The target was a DUF4783 domain-containing protein.

Target sequence: MASFTVQSDVSEIVNALKSANAESVSGYFDSYIDLTLPGKEEVKNIGKNQAGIALRTFFNDAGIHGFDLTSQREAGTTMYMAGKLNGKNRGYNITLLLRNKDGHHQIISVRIN

Starting binder sequence: SLTAEDVRRQVEQLHRIAAKSSSTSDESKARIISWAERHLLELARTGGSADRFLESFFKVLMREVNDDDVPLFDALFDSTASLLARKSQ

The predicted pose of the binder on its target:
């Protein structure tokens, strides 16, 4: 059976990653997130705005232009998404941890390598 | 409810899952399973939040599982999340 899925936070995040729209992705950040970018140590509890700037800088520097979702799981209020970002010179693995708060998904952790 | 026996069985299952992976190091597998055992036992003892456990477990998996080892990541998470869902009474 084909099911119609209502546009969701998850679909919007996937579309933002596919279009390399770091601003749209960062709109889903919690107030503070854990962020790991390639070759850098994890930064715990970085503020949403600073995390968004760091993500945009990485997208620009790496020439990110696409994304392929490879896994998505949800259990209770915890969800993760895993996939590959397509950069100018290489691909990057990305994993996102999300929390579902009253029907709204917020990104609480991002790891890119 | 989650019991100590449930945790022992889950640890055995995590070892079986991890044995199928050659991409993630044995040291990382051991750290994941040791962390999971310790925190599942605490969850069983205190009746704490399965959701907070899963968030923390996911962060451990993000750190320890080899970047390309998506099957291991998925299997470890799915197995543990399924246990907690079954024991959420």
């Amino acid at each position: 059976m084909a099911s119609f899925t209502v546009q969701s936070d998850v679909s919007e995040i996937v579309n933002a990653l596919k279009s390399a729209n770091a601003e749209s992705v960062s709109g889903y950040f919690d107030s503070y997130i854990d962020l790991t970018l390639p070759g850098k140590e994890e930064v715990k509890n970085i503020g949403k705005n600073q995390a968004g700037i760091a993500l945009r800088t990485f997208f620009n520097d790496a020439g990110i232009h696409g994304f392929d979702l490879t896994s998505q799981r949800e259990a209770g209020t915890t969800m993760y998404m895993a996939g590959k970002l397509n950069g100018k010179n290489r691909g990057y693995n990305i994993t996102l941890l999300l929390r579902n708060k009253d029907g709204h998904h917020q990104i609480i952790s991002v790891r890119i390598n | 409810s989650l019991t100590a026996e449930d945790v022992r069985r889950q640890v055995e299952q995590l070892h079986r899952i991890a044995a199928k992976s050659s991409s993630t190091s044995d040291e990382s597998k051991a750290r994941i399973i040791s962390w999971a055992e310790r925190h599942l036992l605490e969850l069983a003892r205190t009746g704490g939040s399965a959701d907070r456990f899963l968030e923390s477990f996911f962060k451990v998996l993000m750190r320890e599982v080899n970047d390309d080892d998506v099957p291991l990541f998925d299997a470890l998470f799915d197995s543990t999340a399924s246990l907690l869902a079954r024991k959420s009474q």

All structures and effects on binding were predicted computationally, and none was measured.

## Step 1: Phe58Tyr + Met62Tyr

In the binder's third helix, Phe58 lay against target Tyr80, Thr95, Leu96 and Leu97, and Met62 against target Thr95 and Arg111. Replacing both with tyrosine was predicted to be neutral, and the starting design remained the incumbent. Tyr62 hydrogen-bonded to target Asn113 but lost a backbone bond to Arg111, while Tyr58 kept only Tyr80 and Leu97. Gains and losses may have cancelled.

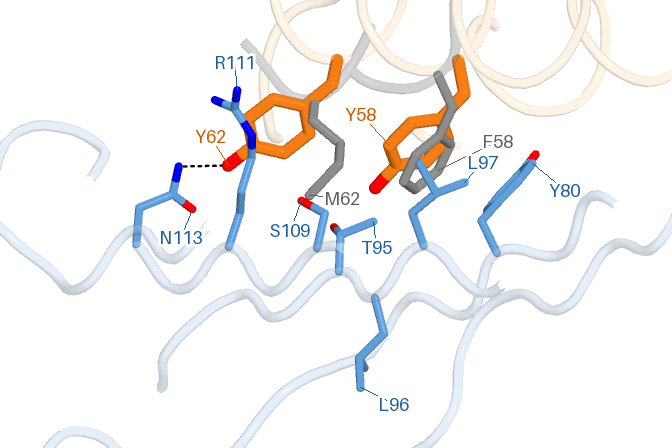
Phe58Tyr + Met62Tyr, with old side chains in gray, new ones in orange and target residues, including Tyr80, Leu97 and Asn113, in blue. The close-ups each come from a single predicted structure, whose polar contacts are dashed; the discussion ignores those that don't recur across predictions.

## Step 2: Asp67Gln + Phe77Gly

The binder's loop residue Asp67 contacted target Asn93 and Asn113, and Phe77, in the fourth helix, covered target Arg73, Ala75 and Tyr80. The pair was predicted to improve binding and was carried forward. Gln67 added hydrogen bonds to target Thr95 and the Arg111 backbone. Gly77 made no lasting contact, but binder Leu54 and Phe58 now reached target Ala75. Either glutamine's longer reach or the vacated space could have been responsible.

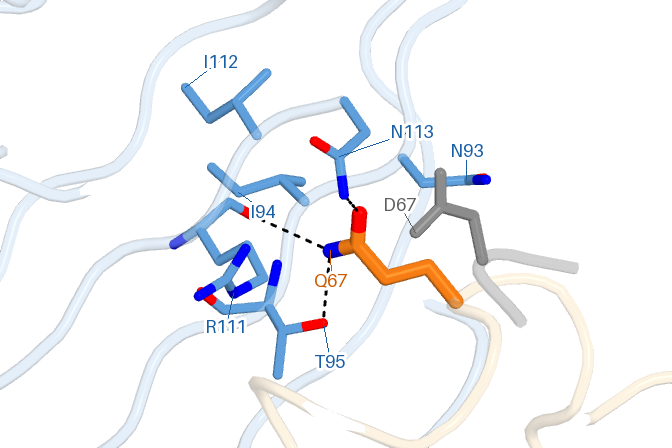
Asp67Gln beside target Asn93, Thr95, Arg111 and Asn113.

## Step 3: Ser49Asp + Phe58Val

Binder Ser49, in a loop, had no persistent partner, whereas Phe58 now touched target Ala75, Thr78 and Leu97. This variant was predicted to bind more tightly and became the incumbent. Asp49 stayed unengaged, Val58 met target Tyr80 and Leu97, and binder Asp51 and Leu54 gained contacts with target Thr77 and Thr78, respectively. A compact hydrophobic residue may have let the helix settle better.

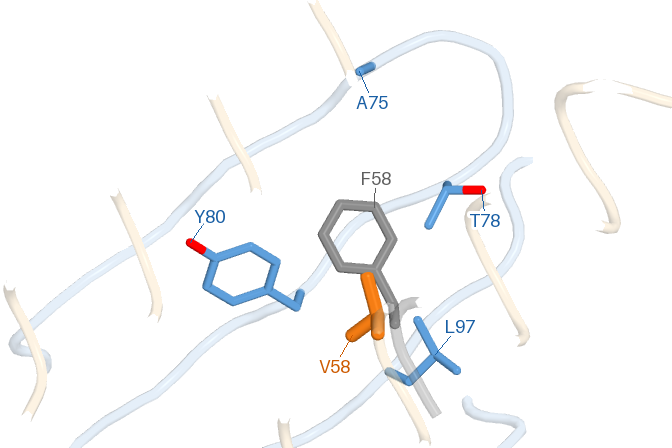
Phe58Val among target Ala75, Thr78, Tyr80 and Leu97.

## Step 4: Arg52Tyr + Val70His

Binder Arg52 hydrogen-bonded to target Thr77 near the like-charged Arg99, and binder Val70 grazed target Thr70 and Ser71. The mutations were expected to hurt and were dropped. Tyr52 found no partner, and His70 only brushed target Thr70 and Ala82. Hydrogen bonds to Thr77 disappeared from both Arg52 and binder Asp51, perhaps outweighing any relief of charge repulsion.

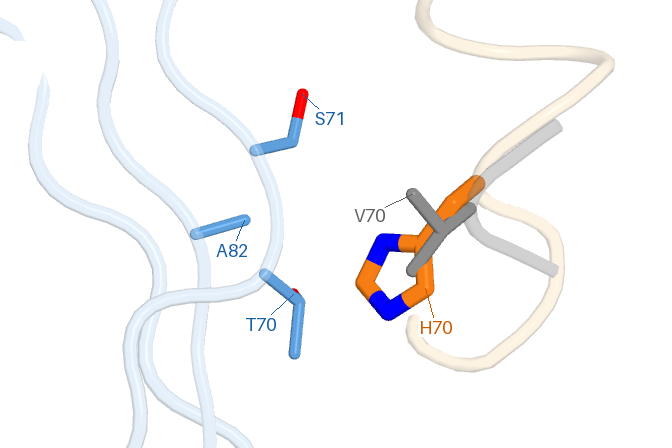
Val70His near target Thr70, Ser71 and Ala82.

## Step 5: Phe73Leu + Ala81Glu

On the binder's fourth helix, Phe73 rested on target Tyr80 and Ala81 just reached target Ala75. Together, the mutations were predicted to be strongly deleterious, so the incumbent stood. Leu73 kept the Tyr80 contact and Glu81 formed a salt bridge with target Arg73, but binder Leu54 and Met62 lost target Thr78 and Arg111, respectively. Accommodating the larger glutamate may have disturbed packing elsewhere.

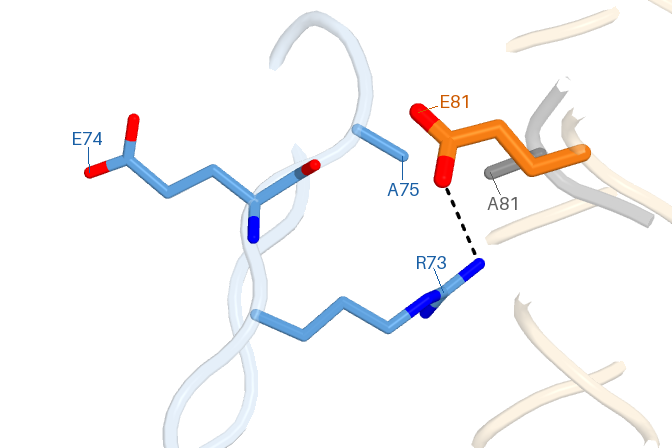
Ala81Glu with target Arg73, Glu74 and Ala75.

## Step 6: Met62Tyr + Phe73Gln

Binder Met62 spanned target Thr95, Leu97, Ser109 and Arg111, while Phe73 leaned on target Tyr80. Binding was predicted to be severely impaired, and the variant was discarded. It could not be placed reliably, leaving its contacts unknown. Since Tyr62 had been tolerated in step 1, a polar glutamine facing the Tyr80 ring seemed the likelier cause.

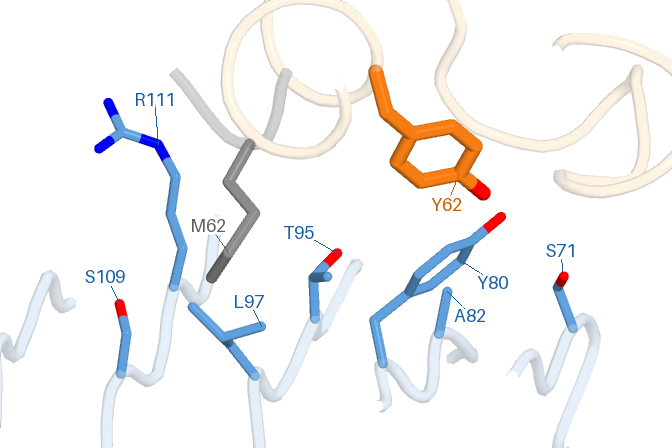
Met62Tyr laid onto the earlier design's pose, near target Thr95, Leu97, Ser109 and Arg111.

## Step 7: Lys59Ser + Phe73Leu

Lys59, in the binder's third helix, formed a salt bridge with target Asp34 and touched Leu97; binder Phe73 still met target Tyr80. The combination was predicted to be beneficial and gave the new incumbent. Ser59 lost the bridge and Leu73 retained Tyr80, while binder Glu55 and Val58 made new contacts with target Thr78, and Met62 with target Leu96. Better seating of the helix may explain the gain. Leucine's acceptance here also implicated Ala81Glu in step 5.

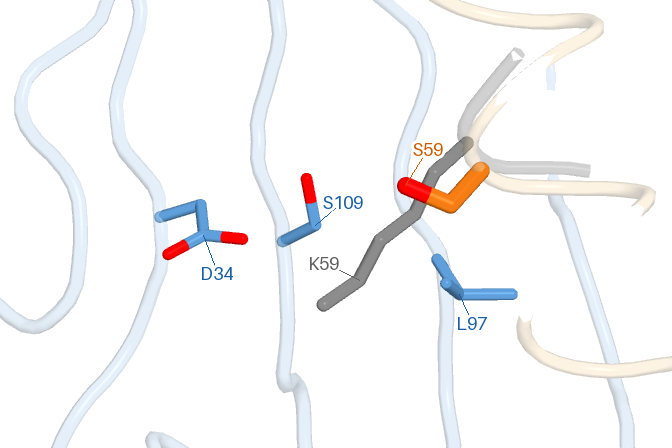
Lys59Ser near target Asp34, Leu97 and Ser109.

## Step 8: Asp51Gln + Glu55Tyr

Early in the binder's third helix, Asp51 touched target Thr77, and Glu55 contacted target Thr78 and Ile108 and paired with Arg99. Replacing both acids was expected to hurt considerably, and neither mutation was kept. No dependable binding mode emerged. Loss of the Arg99 salt bridge was one plausible reason, and tyrosine's bulk another.

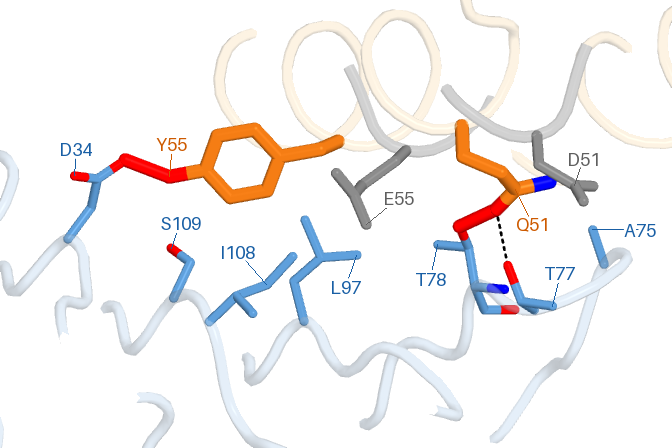
Asp51Gln + Glu55Tyr with target Thr77, Thr78, Leu97 and Ile108.

## Step 9: Glu42Asp + Pro71Ala

Neither Glu42, in the binder's second helix, nor Pro71, in its fourth, consistently touched the target. The predicted effect of mutating them was neutral, leaving the incumbent in place. The new residues were equally uninvolved, which probably explained the indifference.

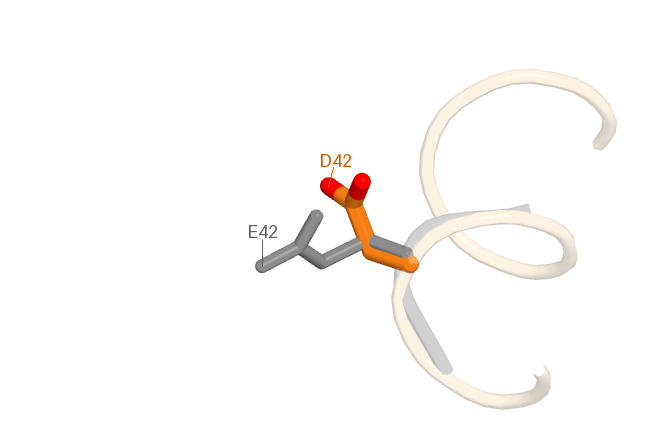
Binder Glu42Asp, with no target residue close enough to draw.

## Step 10: Arg63Asp + Asp68Arg

Binder Arg63 lay against target Arg111, close to the like-charged Lys44. In the following loop, Asp68 formed a salt bridge with target Lys84 and a hydrogen bond with Asn93. Reversing both charges was predicted to impair binding greatly and was rejected. The modelled complex was too uncertain to interpret, although Arg68 would presumably have repelled Lys84.

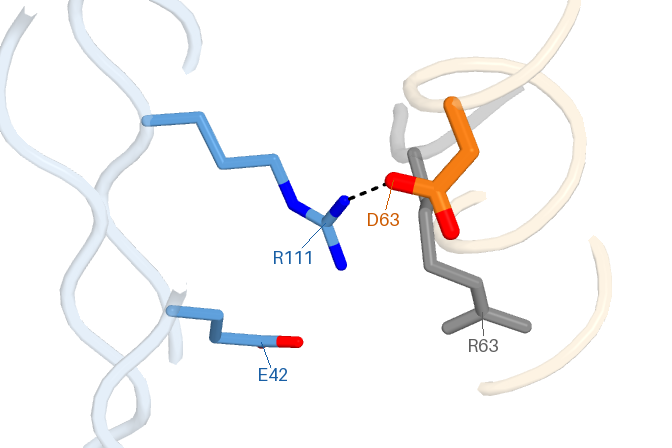
Arg63Asp beside target Glu42 and Arg111.

## Step 11: Arg63Ala + Leu73Phe

These mutations shortened binder Arg63, the neighbour of target Arg111, and restored phenylalanine opposite target Tyr80. The variant was predicted to bind far more weakly and was set aside. Its position on the target was unresolved. Phenylalanine had served in earlier incumbents, so suspicion fell mainly on the missing arginine.

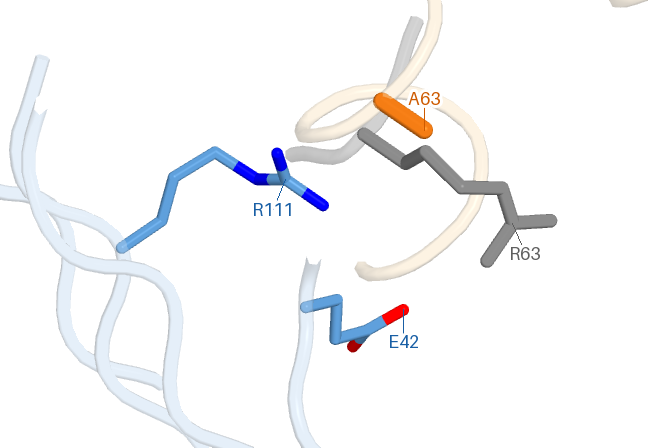
Arg63Ala near target Glu42 and Arg111.

## Step 12: Glu55Val + Asp74Asn

Binder Glu55 paired with target Arg99, while Asp74 paired with target Arg73 and hydrogen-bonded to Ser71 and Tyr80. Removing both charges was predicted to be highly deleterious, and the incumbent was retained. The binder shifted: Val55 moved onto target Thr95 and Leu97, and binder Asp51 took over Arg99. Asn74 lost the salt bridge and the Tyr80 bond. The original acids may have held the helices in register.

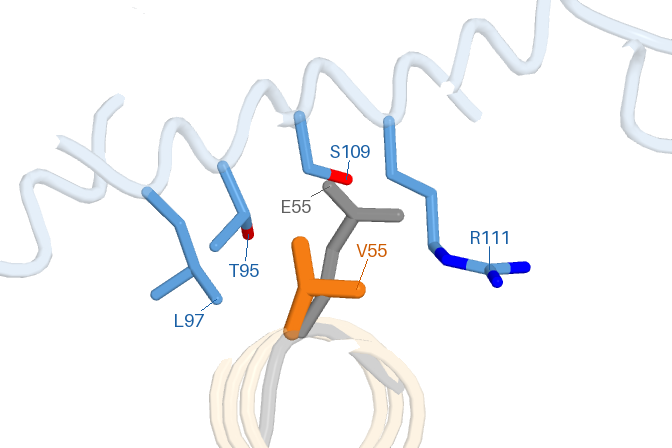
Glu55Val near target Thr95 and Leu97, with the old binder laid onto the new pose.

## Step 13: Gly47Lys + Arg63Glu

Gly47 occupied a binder loop with no regular target contact, and Arg63 rested on target Arg111. This pair was expected to hurt badly and was not adopted. Neither new residue engaged the target, and binder Met62 also lost Arg111. An acid might have seemed suited to this basic neighbourhood, but arginine's packing possibly mattered more than charge.

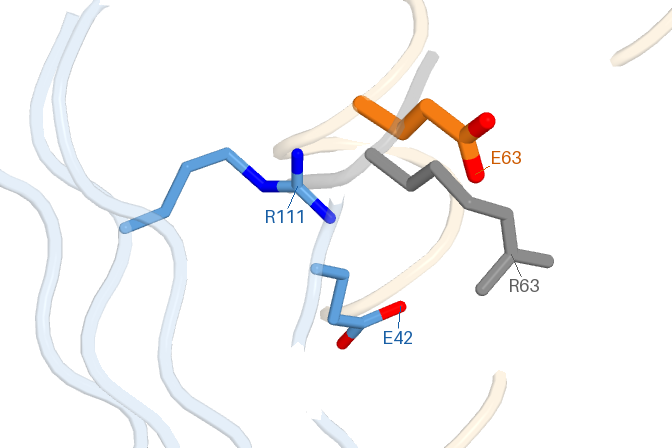
Arg63Glu with target Glu42 and Arg111.

## Step 14: Met62Glu + Ala81Val

Binder Met62 lay across target Thr95, Leu96, Leu97 and Arg111, while Ala81 skimmed target Ala75. Much weaker binding was predicted, and both mutations were abandoned. No trustworthy arrangement was obtained. Burying a carboxylate beside leucines was probably costly, though crowding by Val81 could also have contributed.

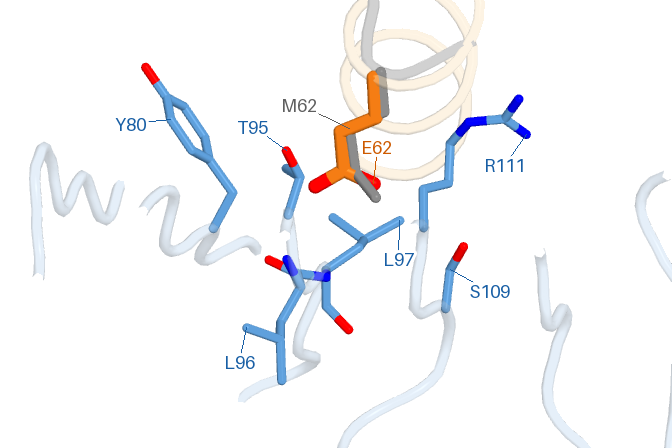
Met62Glu laid onto the earlier design's pose, among target Thr95, Leu96, Leu97 and Arg111.

## Step 15: Ser59Tyr + Gln67Asp

Binder Ser59 made glancing contact with target Leu97, and Gln67 touched target Asn93 and hydrogen-bonded to Asn113. The mutations were predicted to impair binding sharply, so the incumbent stayed. The binder's placement was too doubtful to show why. Because the starting design had accommodated Asp67, the bulky Tyr59 was a reasonable suspect.

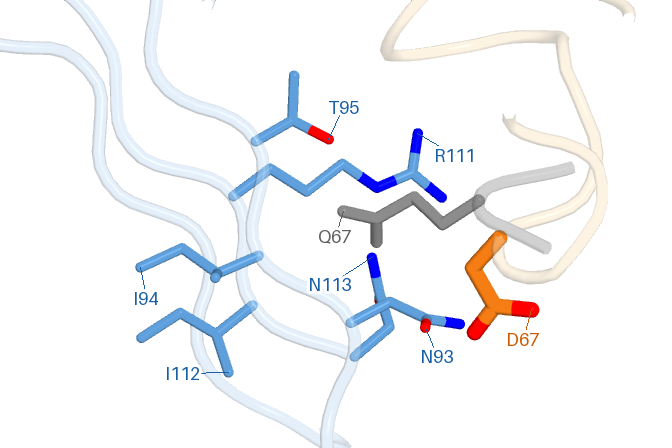
Gln67Asp beside target Asn93, Thr95 and Asn113.

## Step 16: Gln67Tyr + Leu73Phe

Aromatic residues replaced binder Gln67, next to target Asn93 and Asn113, and Leu73, next to target Tyr80. A strongly deleterious effect was predicted, and neither was carried forward. Without a credible model of the complex, the cause remained open, but a rigid ring may have fitted poorly where a flexible amide had met the asparagines.

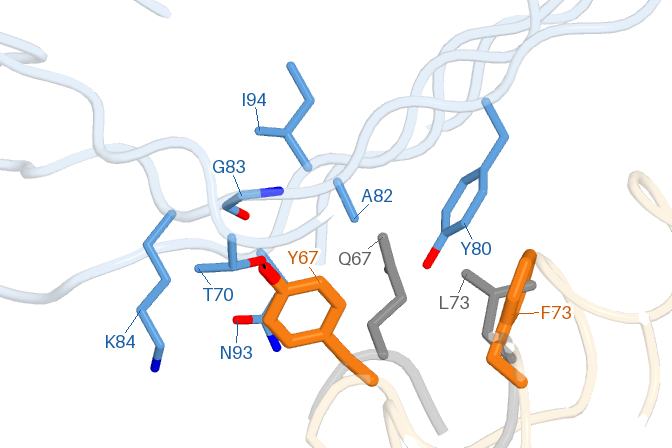
Gln67Tyr + Leu73Phe with target Tyr80, Ala82, Lys84 and Asn93.

## Step 17: Arg63Ser + Leu73Met

Binder Arg63 and Leu73 adjoined target Arg111 and Tyr80, respectively. Their replacement was expected to hurt substantially and was rejected. Met73 preserved the Tyr80 contact, but Ser63 scarcely reached Arg111, and binder Leu54 and Met62 lost some packing. This again suggested a need for arginine, although position 63 was never mutated alone.

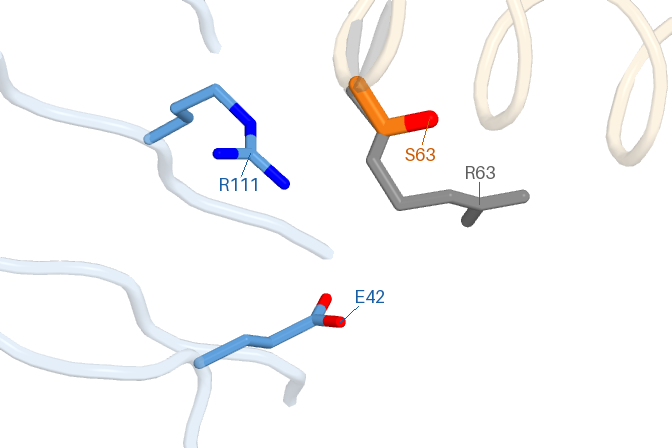
Arg63Ser near target Glu42 and Arg111.

## The final design and the target's preferences

The best design was the incumbent from step 7, carrying Ser49Asp + Phe58Val + Lys59Ser + Asp67Gln + Phe73Leu + Phe77Gly. It was predicted to bind far more tightly than the start, with a confidently modelled interface.

Final binder sequence: SLTAEDVRRQVEQLHRIAAKSSSTSDESKARIISWAERHLLELARTGGDADRFLESFVSVLMREVNQDDVPLLDALGDSTASLLARKSQ

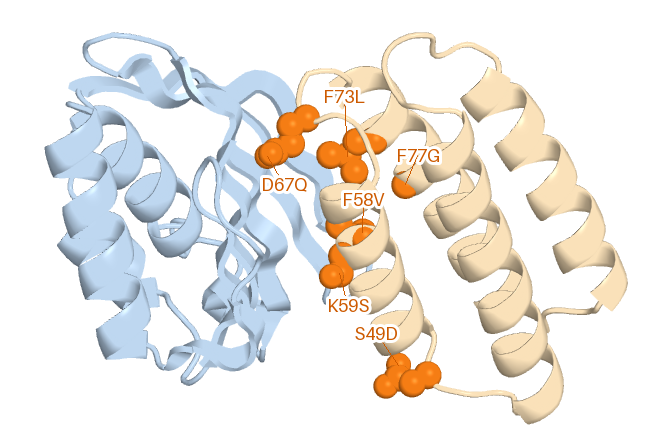
The final complex, with the target in pale blue, the binder in pale orange and side chains differing from the start as orange spheres.

The predictions favored a binder whose third and fourth helices laid moderately sized hydrophobic side chains across the target's strands. Leu54, Val58, Met62 and Leu73 together covered target Ala75, Thr78, Tyr80 and Thr95 to Leu97. Around them, binder acids met target bases: Glu55 with Arg99, Asp68 with Lys84, and Asp74 and Asp78 with Arg73. Binder Arg52 and Gln67 supplied hydrogen bonds to target Thr77 and Asn113, respectively, and Arg63 lay against target Arg111.

Because mutations came in pairs, preferences at single positions remained inferences. Within that limit, the predictions favored small residues at binder positions 59, 77 and 81. They disfavored removing the acids at 55, 68 or 74, replacing Arg63, or introducing a charge at 62, a polar residue at 73 or an aromatic ring at 67.